The surface covered by this nanobody, on a glutaredoxin from Bacillota, is a stretch of helices and adjoining loops where hydrophobic side chains lie among charged ones. Structures and effects on binding are all computed, so they are plausible estimates rather than measurements.

Target sequence: MEKLILFTSNKCPECPPIIEKLENEGIEFRNVDISNSISELKEFLKFRDTESYFDKIKEGGYVGVPTLMDEKGNFYNPVNMDDFQQFK

Starting nanobody: QVQLQESGGGLVQPGGSLRLSCAASGRTDNILAMSWFRQAPGKEREFVATAFVGDDSTFYADSVQGRFTVSRDNAKNTVYLQMNSLKPEDTAVYYCAILSFEESGGLRMYWGQGTQVTVSS

Co-folded model of the target and the binder:
């Protein structure tokens, strides 16, 4: 079963509020913390460096966290979302 | 803040070789990865190779696998790109990039100014 993935970092000030909001809304997700292990960093960067969603983010000097990825491979900026009910 | 300075670009014939260097200076103690990207005229900037600071691992775009080698010198905070068997398709501005932690919190990517590589007969 594919799951919703949230890419985060423990160095990312925008990430904790998103994690809390997903949890409060009862949304099931896998947290990939790119600062936690090199394996998690590599998992993120394989998408970040190949997916066009990230092109302008990288050019602006941003890493690209937090980011949601659904089971179909669509990417979302959770900071810009009012709620996450579409993922229940 | 981190500053990146690329060097080593130039004009080379097909089948030739070049070695690019990128030195990072400033606040370099929190670098996670050092990478090369390239941008051909009229195209989007594309990934080439990454050297991960946390181990000796590397990762390459399919188009350069087996021809390009990324390496780094920890003591100098420098990443290298050895480019062999160059093709006209490799013509681009090559950018160095790093992924780093900032002490004020957060993660940033820093970009160099780019160095031109031209592969032409």
């Amino acid at each position: 079963m594919e799951k919703l993935i949230l890419f985060t970092s423990n160095k990312c000030p925008e990430c904790p509020p998103i994690i809390e909001k997903l949890e409060n809304e009862g949304i099931e997700f896998r947290n990939v913390d790119i600062s936690n292990s090199i394996s998690e960093l590599k998992e993120f960067l394989k998408f970040r460096d190949t997916e066009s969603y990230f092109d302008k983010i990288k050019e602006g000097g941003y890493v690209g966290v937090p980011t949601l990825m659904d089971e179909k491979g669509n990417f979302y900026n959770p900071v810009n979302m009012d709620d996450f009910q579409q993922f229940k | 803040q981190v500053q990146l300075q690329e060097s080593g670009g130039g004009l080379v014939q097909p089948g030739g070789s070049l070695r690019l260097s990128c030195a990072a200076s400033g606040r370099t103690d929190n670098i996670l990865a050092m990478s090369w990207f390239r941008q051909a005229p009229g195209k989007e900037r594309e990934f080439v190779a990454t050297a991960f600071v946390g181990d000796d691992s590397t990762f390459y775009a399919d188009s350069v696998q087996g021809r390009f080698t990324v390496s780094r010198d920890n003591a100098k905070n420098t990443v290298y790109l050895q480019m062999n068997s160059l093709k006209p398709e490799d013509t681009a501005v090559y950018y160095c990039a790093i992924l780093s932690f900032e002490e004020s919190g957060g993660l940033r990517m820093y970009w160099g100014q780019g160095t031109q590589v031209t592969v032409s007969s």

Numbering runs sequentially along each chain, with no antibody scheme. The binder's CDR2 lies against target Ile38, Leu41, Lys42 and Leu45, while CDR3 spans the loops bearing target Lys11, Ile34 and Gly61. Each variant is built on the best design so far, called the reference, which is initially the starting nanobody.

## Variant 1: positions 105 and 109

Gly105Gln/Met109Asp changes CDR3. Gly105 grazes target Lys11, while Met109 rests against target Arg48, Lys58 and Gly61, sharing a backbone hydrogen bond with the glycine.

When the pair is modeled, the complex is greatly destabilized. No reliable binding mode emerges, even though aspartate might seem to suit the basic neighbors. Either substitution could be responsible, and both are dropped.

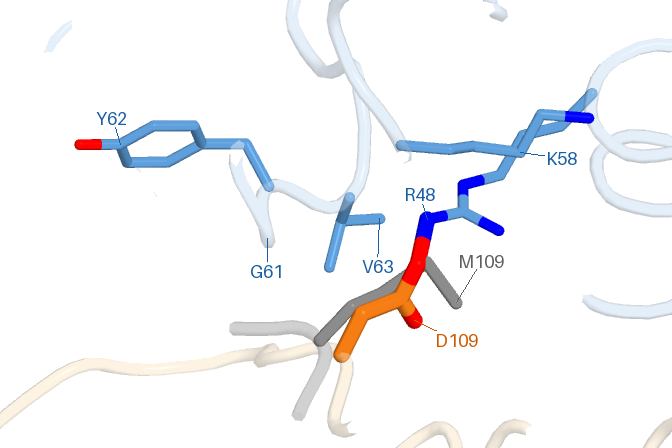
Met109Asp near target Arg48, Lys58 and Gly61, with the old side chain gray, the new one orange and target residues blue. These views use one predicted model apiece and draw its polar contacts as dashes; the text counts only contacts that most of the models share.

## Variant 2: positions 32, 57 and 108

In Leu32Phe/Ser57Asn/Arg108Asn, the original leucine brushes target Leu41, the serine hydrogen-bonds to target Lys42, and the arginine to the backbone of target Gly61.

Relative to the reference, the predicted interaction is much weaker, and the binder cannot be placed with confidence. Asparagine can form hydrogen bonds, but its reach may suit neither site. The starting design stays.

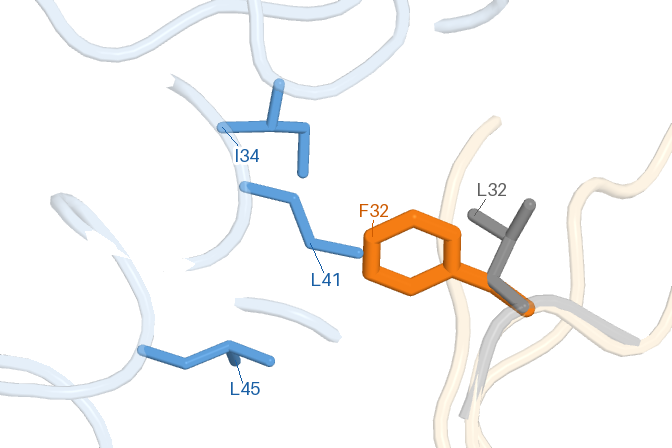
Leu32Phe, overlaid on the reference pose, beside target Ile34, Leu41 and Leu45.

## Variant 3: positions 32, 55 and 106

Leu32Gly/Asp55Glu/Gly106His touches all three CDRs. Leu32 lightly meets target Leu41, binder Asp55 lies against target Ile38 and forms a salt bridge with Lys42, and Gly106 makes a backbone hydrogen bond with target Lys11.

The combination is expected to weaken binding severely and is discarded. Glutamate preserves the charge, but without a dependable pose its effect cannot be separated from the other two.

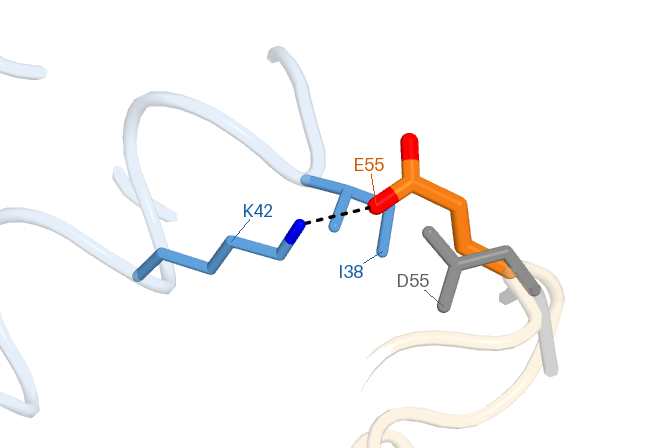
Binder Asp55Glu beside target Ile38 and Lys42.

## Variant 4: positions 54, 57 and 108

Gly54Tyr/Ser57Phe/Arg108Leu replaces a glycine that skims target Ile38 and the residues hydrogen-bonded to target Lys42 and Gly61.

Against the target, this makes for a far worse predicted binder, with no settled pose. Neither phenylalanine nor leucine offers a side-chain hydrogen bond, and two new rings may crowd CDR2. The reference is unchanged.

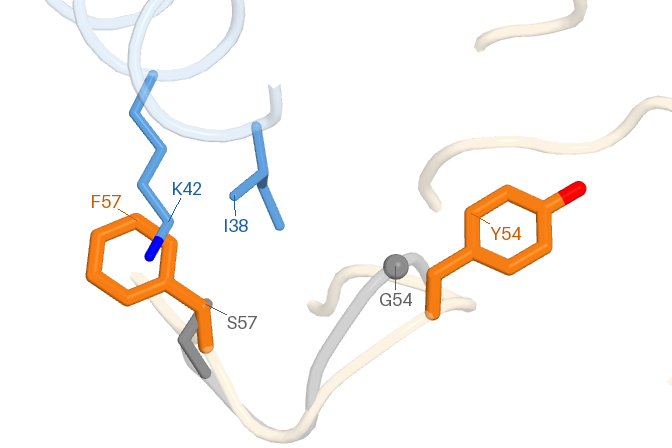
Ser57Phe and Gly54Tyr, overlaid on the reference pose, near target Ile38 and Lys42.

## Variant 5: positions 99 and 109

Leu99Ile/Met109Asn alters the leucine touching target Val63 and the methionine lying along target Arg48, Lys58 and Gly61.

Swapping in this pair is predicted to give a stronger binder, and it becomes the reference. Ile99 contacts target Leu45 and Arg48 in place of Val63. Asn109 keeps the backbone bond to Gly61, touches Val63 and adds a hydrogen bond to Arg48. Both the branched shape and the neutral amide plausibly help, though their shares are unknown.

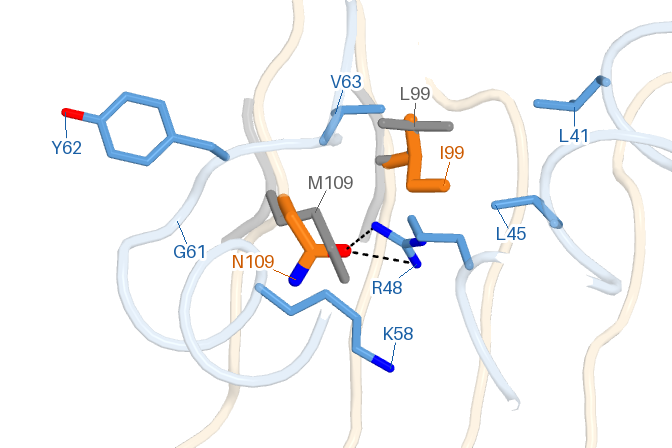
Met109Asn and Leu99Ile among target Leu45, Arg48, Gly61 and Val63.

## Variant 6: positions 33 and 106

Ala33Val/Gly106Ile enlarges two small residues. Ala33 only just reaches target Leu45, and Gly106 bonds to the backbone of target Lys11.

In the model, the complex is stabilized, and both substitutions carry forward. Val33 sits against Leu45, while Ile106 trades the backbone bond for contact with target Pro13. Binder Ile99 also picks up target Val63, although binder Phe101 leaves Lys11. The added hydrophobic contact probably outweighs these losses.

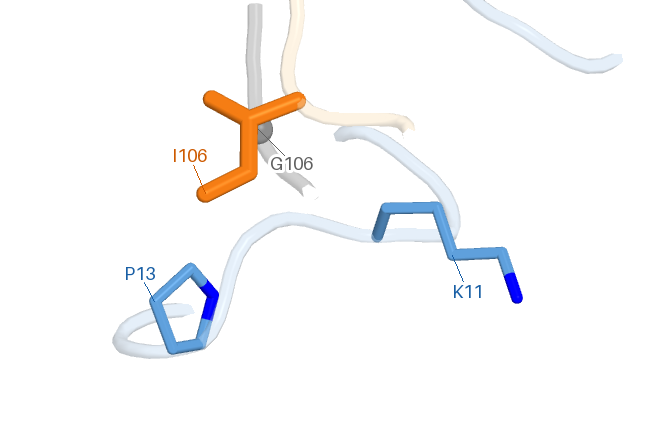
Gly106Ile beside target Lys11 and Pro13.

## Variant 7: positions 99 and 109

Ile99Leu/Asn109Tyr changes the isoleucine contacting target Leu45, Arg48 and Val63, and the asparagine hydrogen-bonded to Arg48 and Gly61.

Compared with the reference, the computed interaction is much weaker, so neither is kept. Leu99 retains only Val63. Tyr109 lies against target Arg48, Lys58 and Gly61 and preserves the backbone bond, but loses the hydrogen bond to Arg48. Binder Phe101 shifts from target Ser35 to Lys11. The ring apparently cannot make up for what is lost around Leu45 and Arg48.

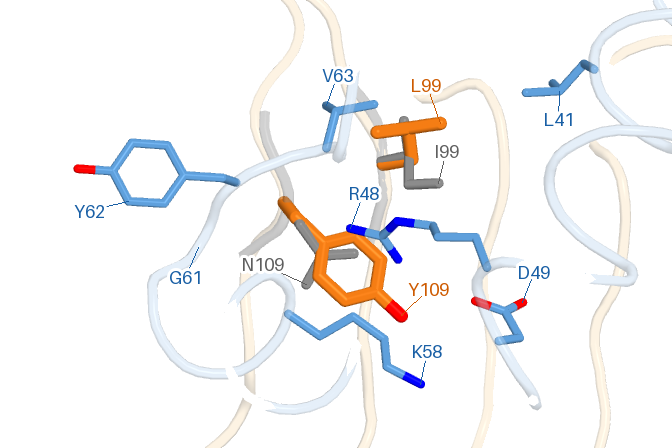
Asn109Tyr and Ile99Leu near target Arg48, Lys58, Gly61 and Val63.

## Variant 8: positions 99 and 106

Ile99Leu/Ile106Phe replaces two isoleucines, the first against target Leu45, Arg48 and Val63, the second against target Pro13.

The pair is expected to weaken binding sharply and is set aside. Phe106 still meets Pro13, but Leu99 again holds only Val63. Among other shifts, binder Leu32 loses target Leu41. Two setbacks sharing Ile99Leu suggest that branching close to the backbone matters here, although neither isolates it.

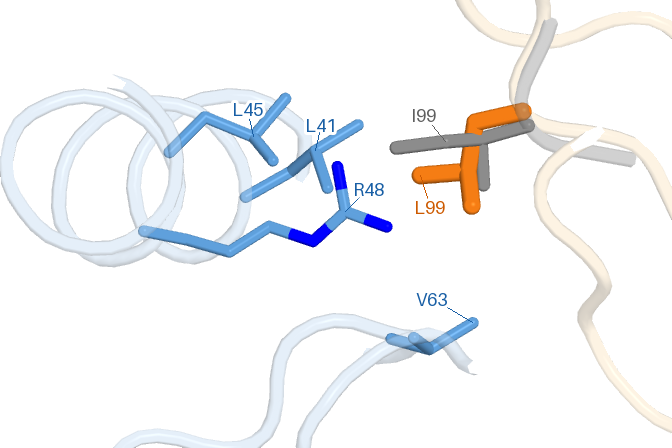
Ile99Leu among target Leu41, Leu45, Arg48 and Val63.

## Variant 9: positions 99 and 107

Ile99Trp/Leu107Phe puts aromatic rings at two sites that share target Val63. Ile99 also touches target Leu45 and Arg48, and Leu107 touches target Ile34.

The result is a far worse predicted binder, with no trustworthy placement on the target. The space around Val63 may be too tight for these rings. The reference stands.

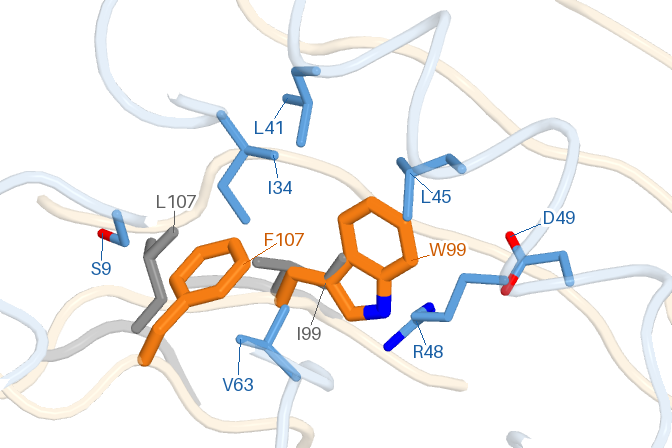
Leu107Phe and Ile99Trp, overlaid on the reference pose, near target Ile34, Leu45 and Val63.

## Variant 10: positions 30 and 109

Asn30Gly/Asn109Glu changes a CDR1 residue with no persistent target contact and the amide bonded to target Arg48.

Swapping these in leaves a much weaker binder in the prediction, and both are dropped. The pose is uncertain, as it is with aspartate at 109. Perhaps an acid is costly to bury here, or is repelled by target Asp49 and Glu59 in the surrounding surface.

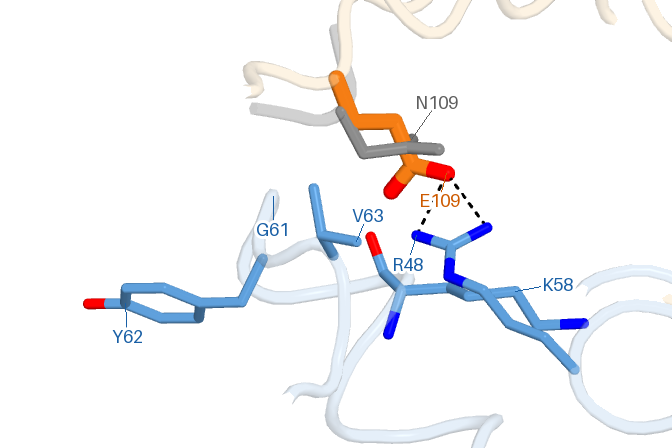
Asn109Glu near target Arg48, Lys58 and Gly61.

## Variant 11: positions 104 and 107

Ser104Asp/Leu107Ile alters a serine at the fringe of target Lys11 and the leucine against target Ile34 and Val63.

When modeled, the complex is strongly destabilized, and the reference stays. Asp104 finds no lasting partner, while Ile107 keeps both hydrophobic neighbors. These contacts do not explain so large a loss.

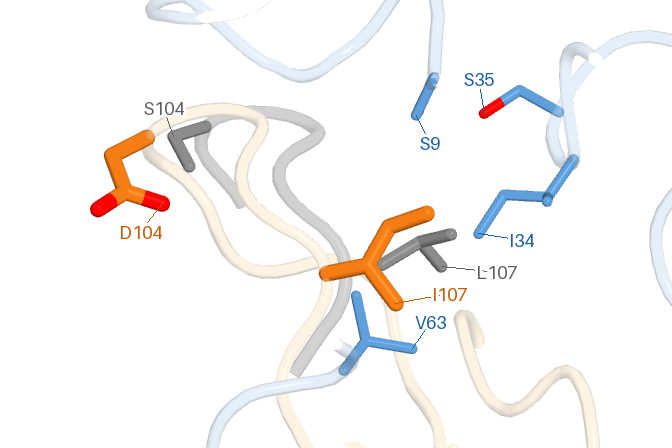
Leu107Ile and Ser104Asp near target Ile34, Ser35 and Val63.

## Variant 12: positions 30, 101 and 109

In Asn30Gly/Phe101Tyr/Asn109Gln, Asn30 has no steady partner, Phe101 rests on target Ser35, and Asn109 hydrogen-bonds to target Arg48 and Gly61.

Relative to the reference, the predicted interaction is stronger, and all three carry forward. Gly30 makes no steady contact, and Tyr101 only grazes Ser35. Gln109 keeps both hydrogen bonds and extends to target Lys58 and Tyr62, making its extra length the likeliest contributor. Since Gly30 is tolerated here, glutamate looks like the liability in variant 10.

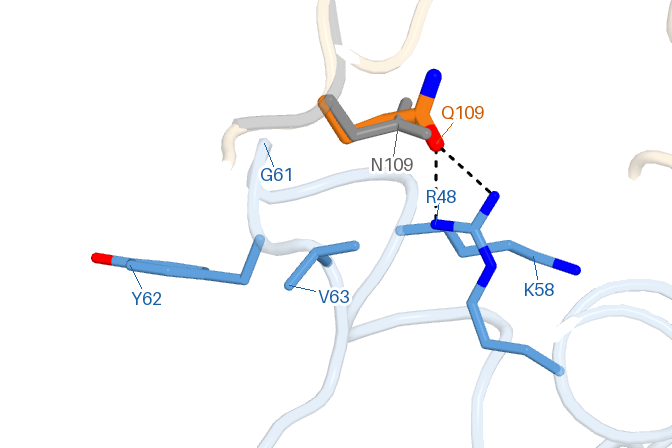
Asn109Gln among target Arg48, Lys58, Gly61 and Tyr62.

## Variant 13: positions 99 and 109

Ile99Met/Gln109Asn changes the isoleucine, now against target Leu45 and Val63, and the glutamine spanning target Arg48, Lys58, Gly61 and Tyr62.

This is expected to weaken binding and is not kept. Met99 exchanges Leu45 for target Leu41. Asn109 preserves the hydrogen bonds but falls short of Lys58 and Tyr62. Binder Trp111 gains contact with target Glu59, apparently too little to compensate.

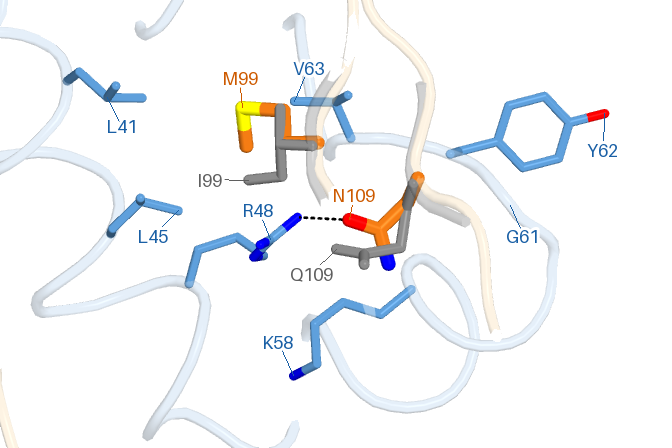
Gln109Asn and Ile99Met near target Leu41, Leu45, Lys58 and Tyr62.

## Variant 14: positions 100 and 106

Ser100Thr/Ile106Ser replaces a serine with no regular target contact and an isoleucine that, in this reference, leans on target Lys11.

The pair makes for a far worse modeled binder and is discarded. Thr100 finds no steady partner, and Ser106 scarcely reaches Lys11. Binder Ile99 loses target Val63, and Gln109 loses its packing against target Lys58 and Tyr62 despite a new bond to the Lys58 backbone. These distant changes suggest that CDR3 shifts as a whole.

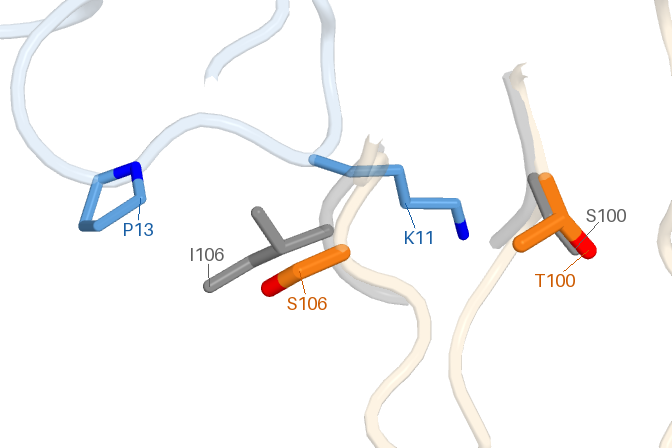
Ile106Ser and Ser100Thr near target Lys11 and Pro13.

## Variant 15: positions 57 and 107

Ser57Gln/Leu107Tyr enlarges the serine bonded to target Lys42 and the leucine touching target Ile34 and Val63.

Swapping in both is predicted to leave a much weaker binder, with no credible pose. Either site may lack room, which would agree with earlier enlargements at each. The reference remains.

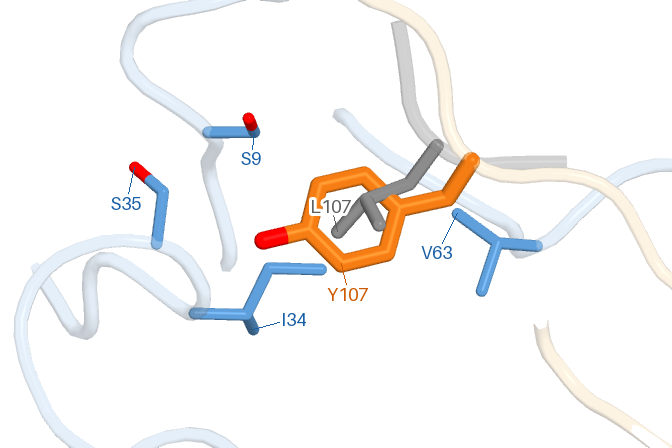
Leu107Tyr near target Ile34, Ser35 and Val63.

## Variant 16: positions 52 and 57

Phe52Met/Ser57Trp changes the ring covering target Ile38, Leu41, Lys42 and Leu45, along with the serine bonded to Lys42.

In the model, the complex is greatly destabilized, and the variant is dropped. Met52 holds only Leu41 and Lys42. Trp57 spreads over target Lys42, Leu45 and Lys46 without the hydrogen bond, and binder Ile99 loses Leu45. The new packing seems a poor replacement for the old ring and hydroxyl.

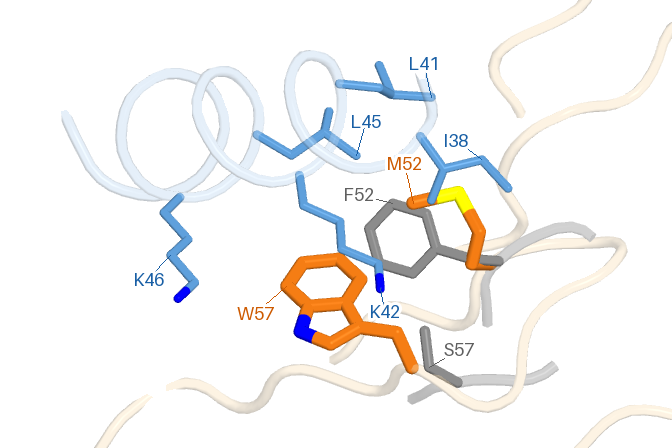
Phe52Met and Ser57Trp against target Ile38, Leu41, Lys42, Leu45 and Lys46.

## The resulting design

Variant 12 is the best overall, with a confidently modeled interface and far better predicted binding than the start. It carries Asn30Gly/Ala33Val/Leu99Ile/Phe101Tyr/Gly106Ile/Met109Gln.

Final sequence: QVQLQESGGGLVQPGGSLRLSCAASGRTDGILVMSWFRQAPGKEREFVATAFVGDDSTFYADSVQGRFTVSRDNAKNTVYLQMNSLKPEDTAVYYCAIISYEESGILRQYWGQGTQVTVSS

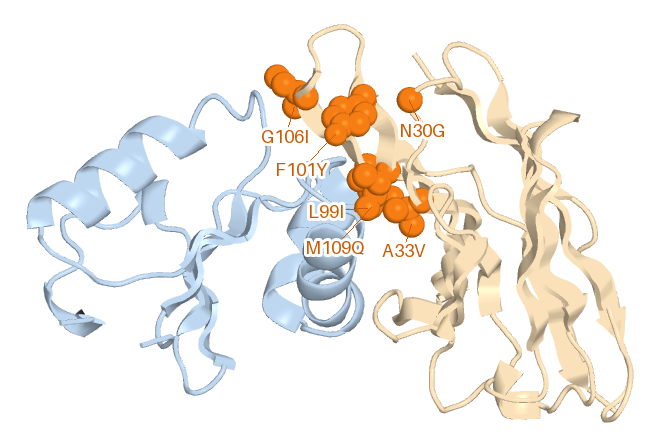
The final complex, with the target pale blue, the binder pale orange and side chains that differ from the start as orange spheres.

## What this target wants

The predictions favor close hydrophobic cover of target Ile38, Leu41 and Leu45, supplied by binder Phe52, Leu32, Val33 and Ile99. Ile99 also reaches target Val63, which binder Leu107 covers together with target Ile34. At binder position 106, isoleucine is favored beside the loop bearing target Lys11 and Pro13.

Polar contacts surround this patch. Binder Asp55 and Ser57 engage target Lys42, while binder Arg108 and Trp111 bond to the backbone of target Gly61 and Lys58. Position 109 favors a neutral amide, preferably glutamine, which bonds to target Arg48 and reaches Lys58 and Tyr62.

The predictions argue against acids at binder position 109, aromatic rings at 99 or 107, and replacing Ser57, Arg108 or Phe52. Because every variant combines substitutions, these single-position preferences remain inferences.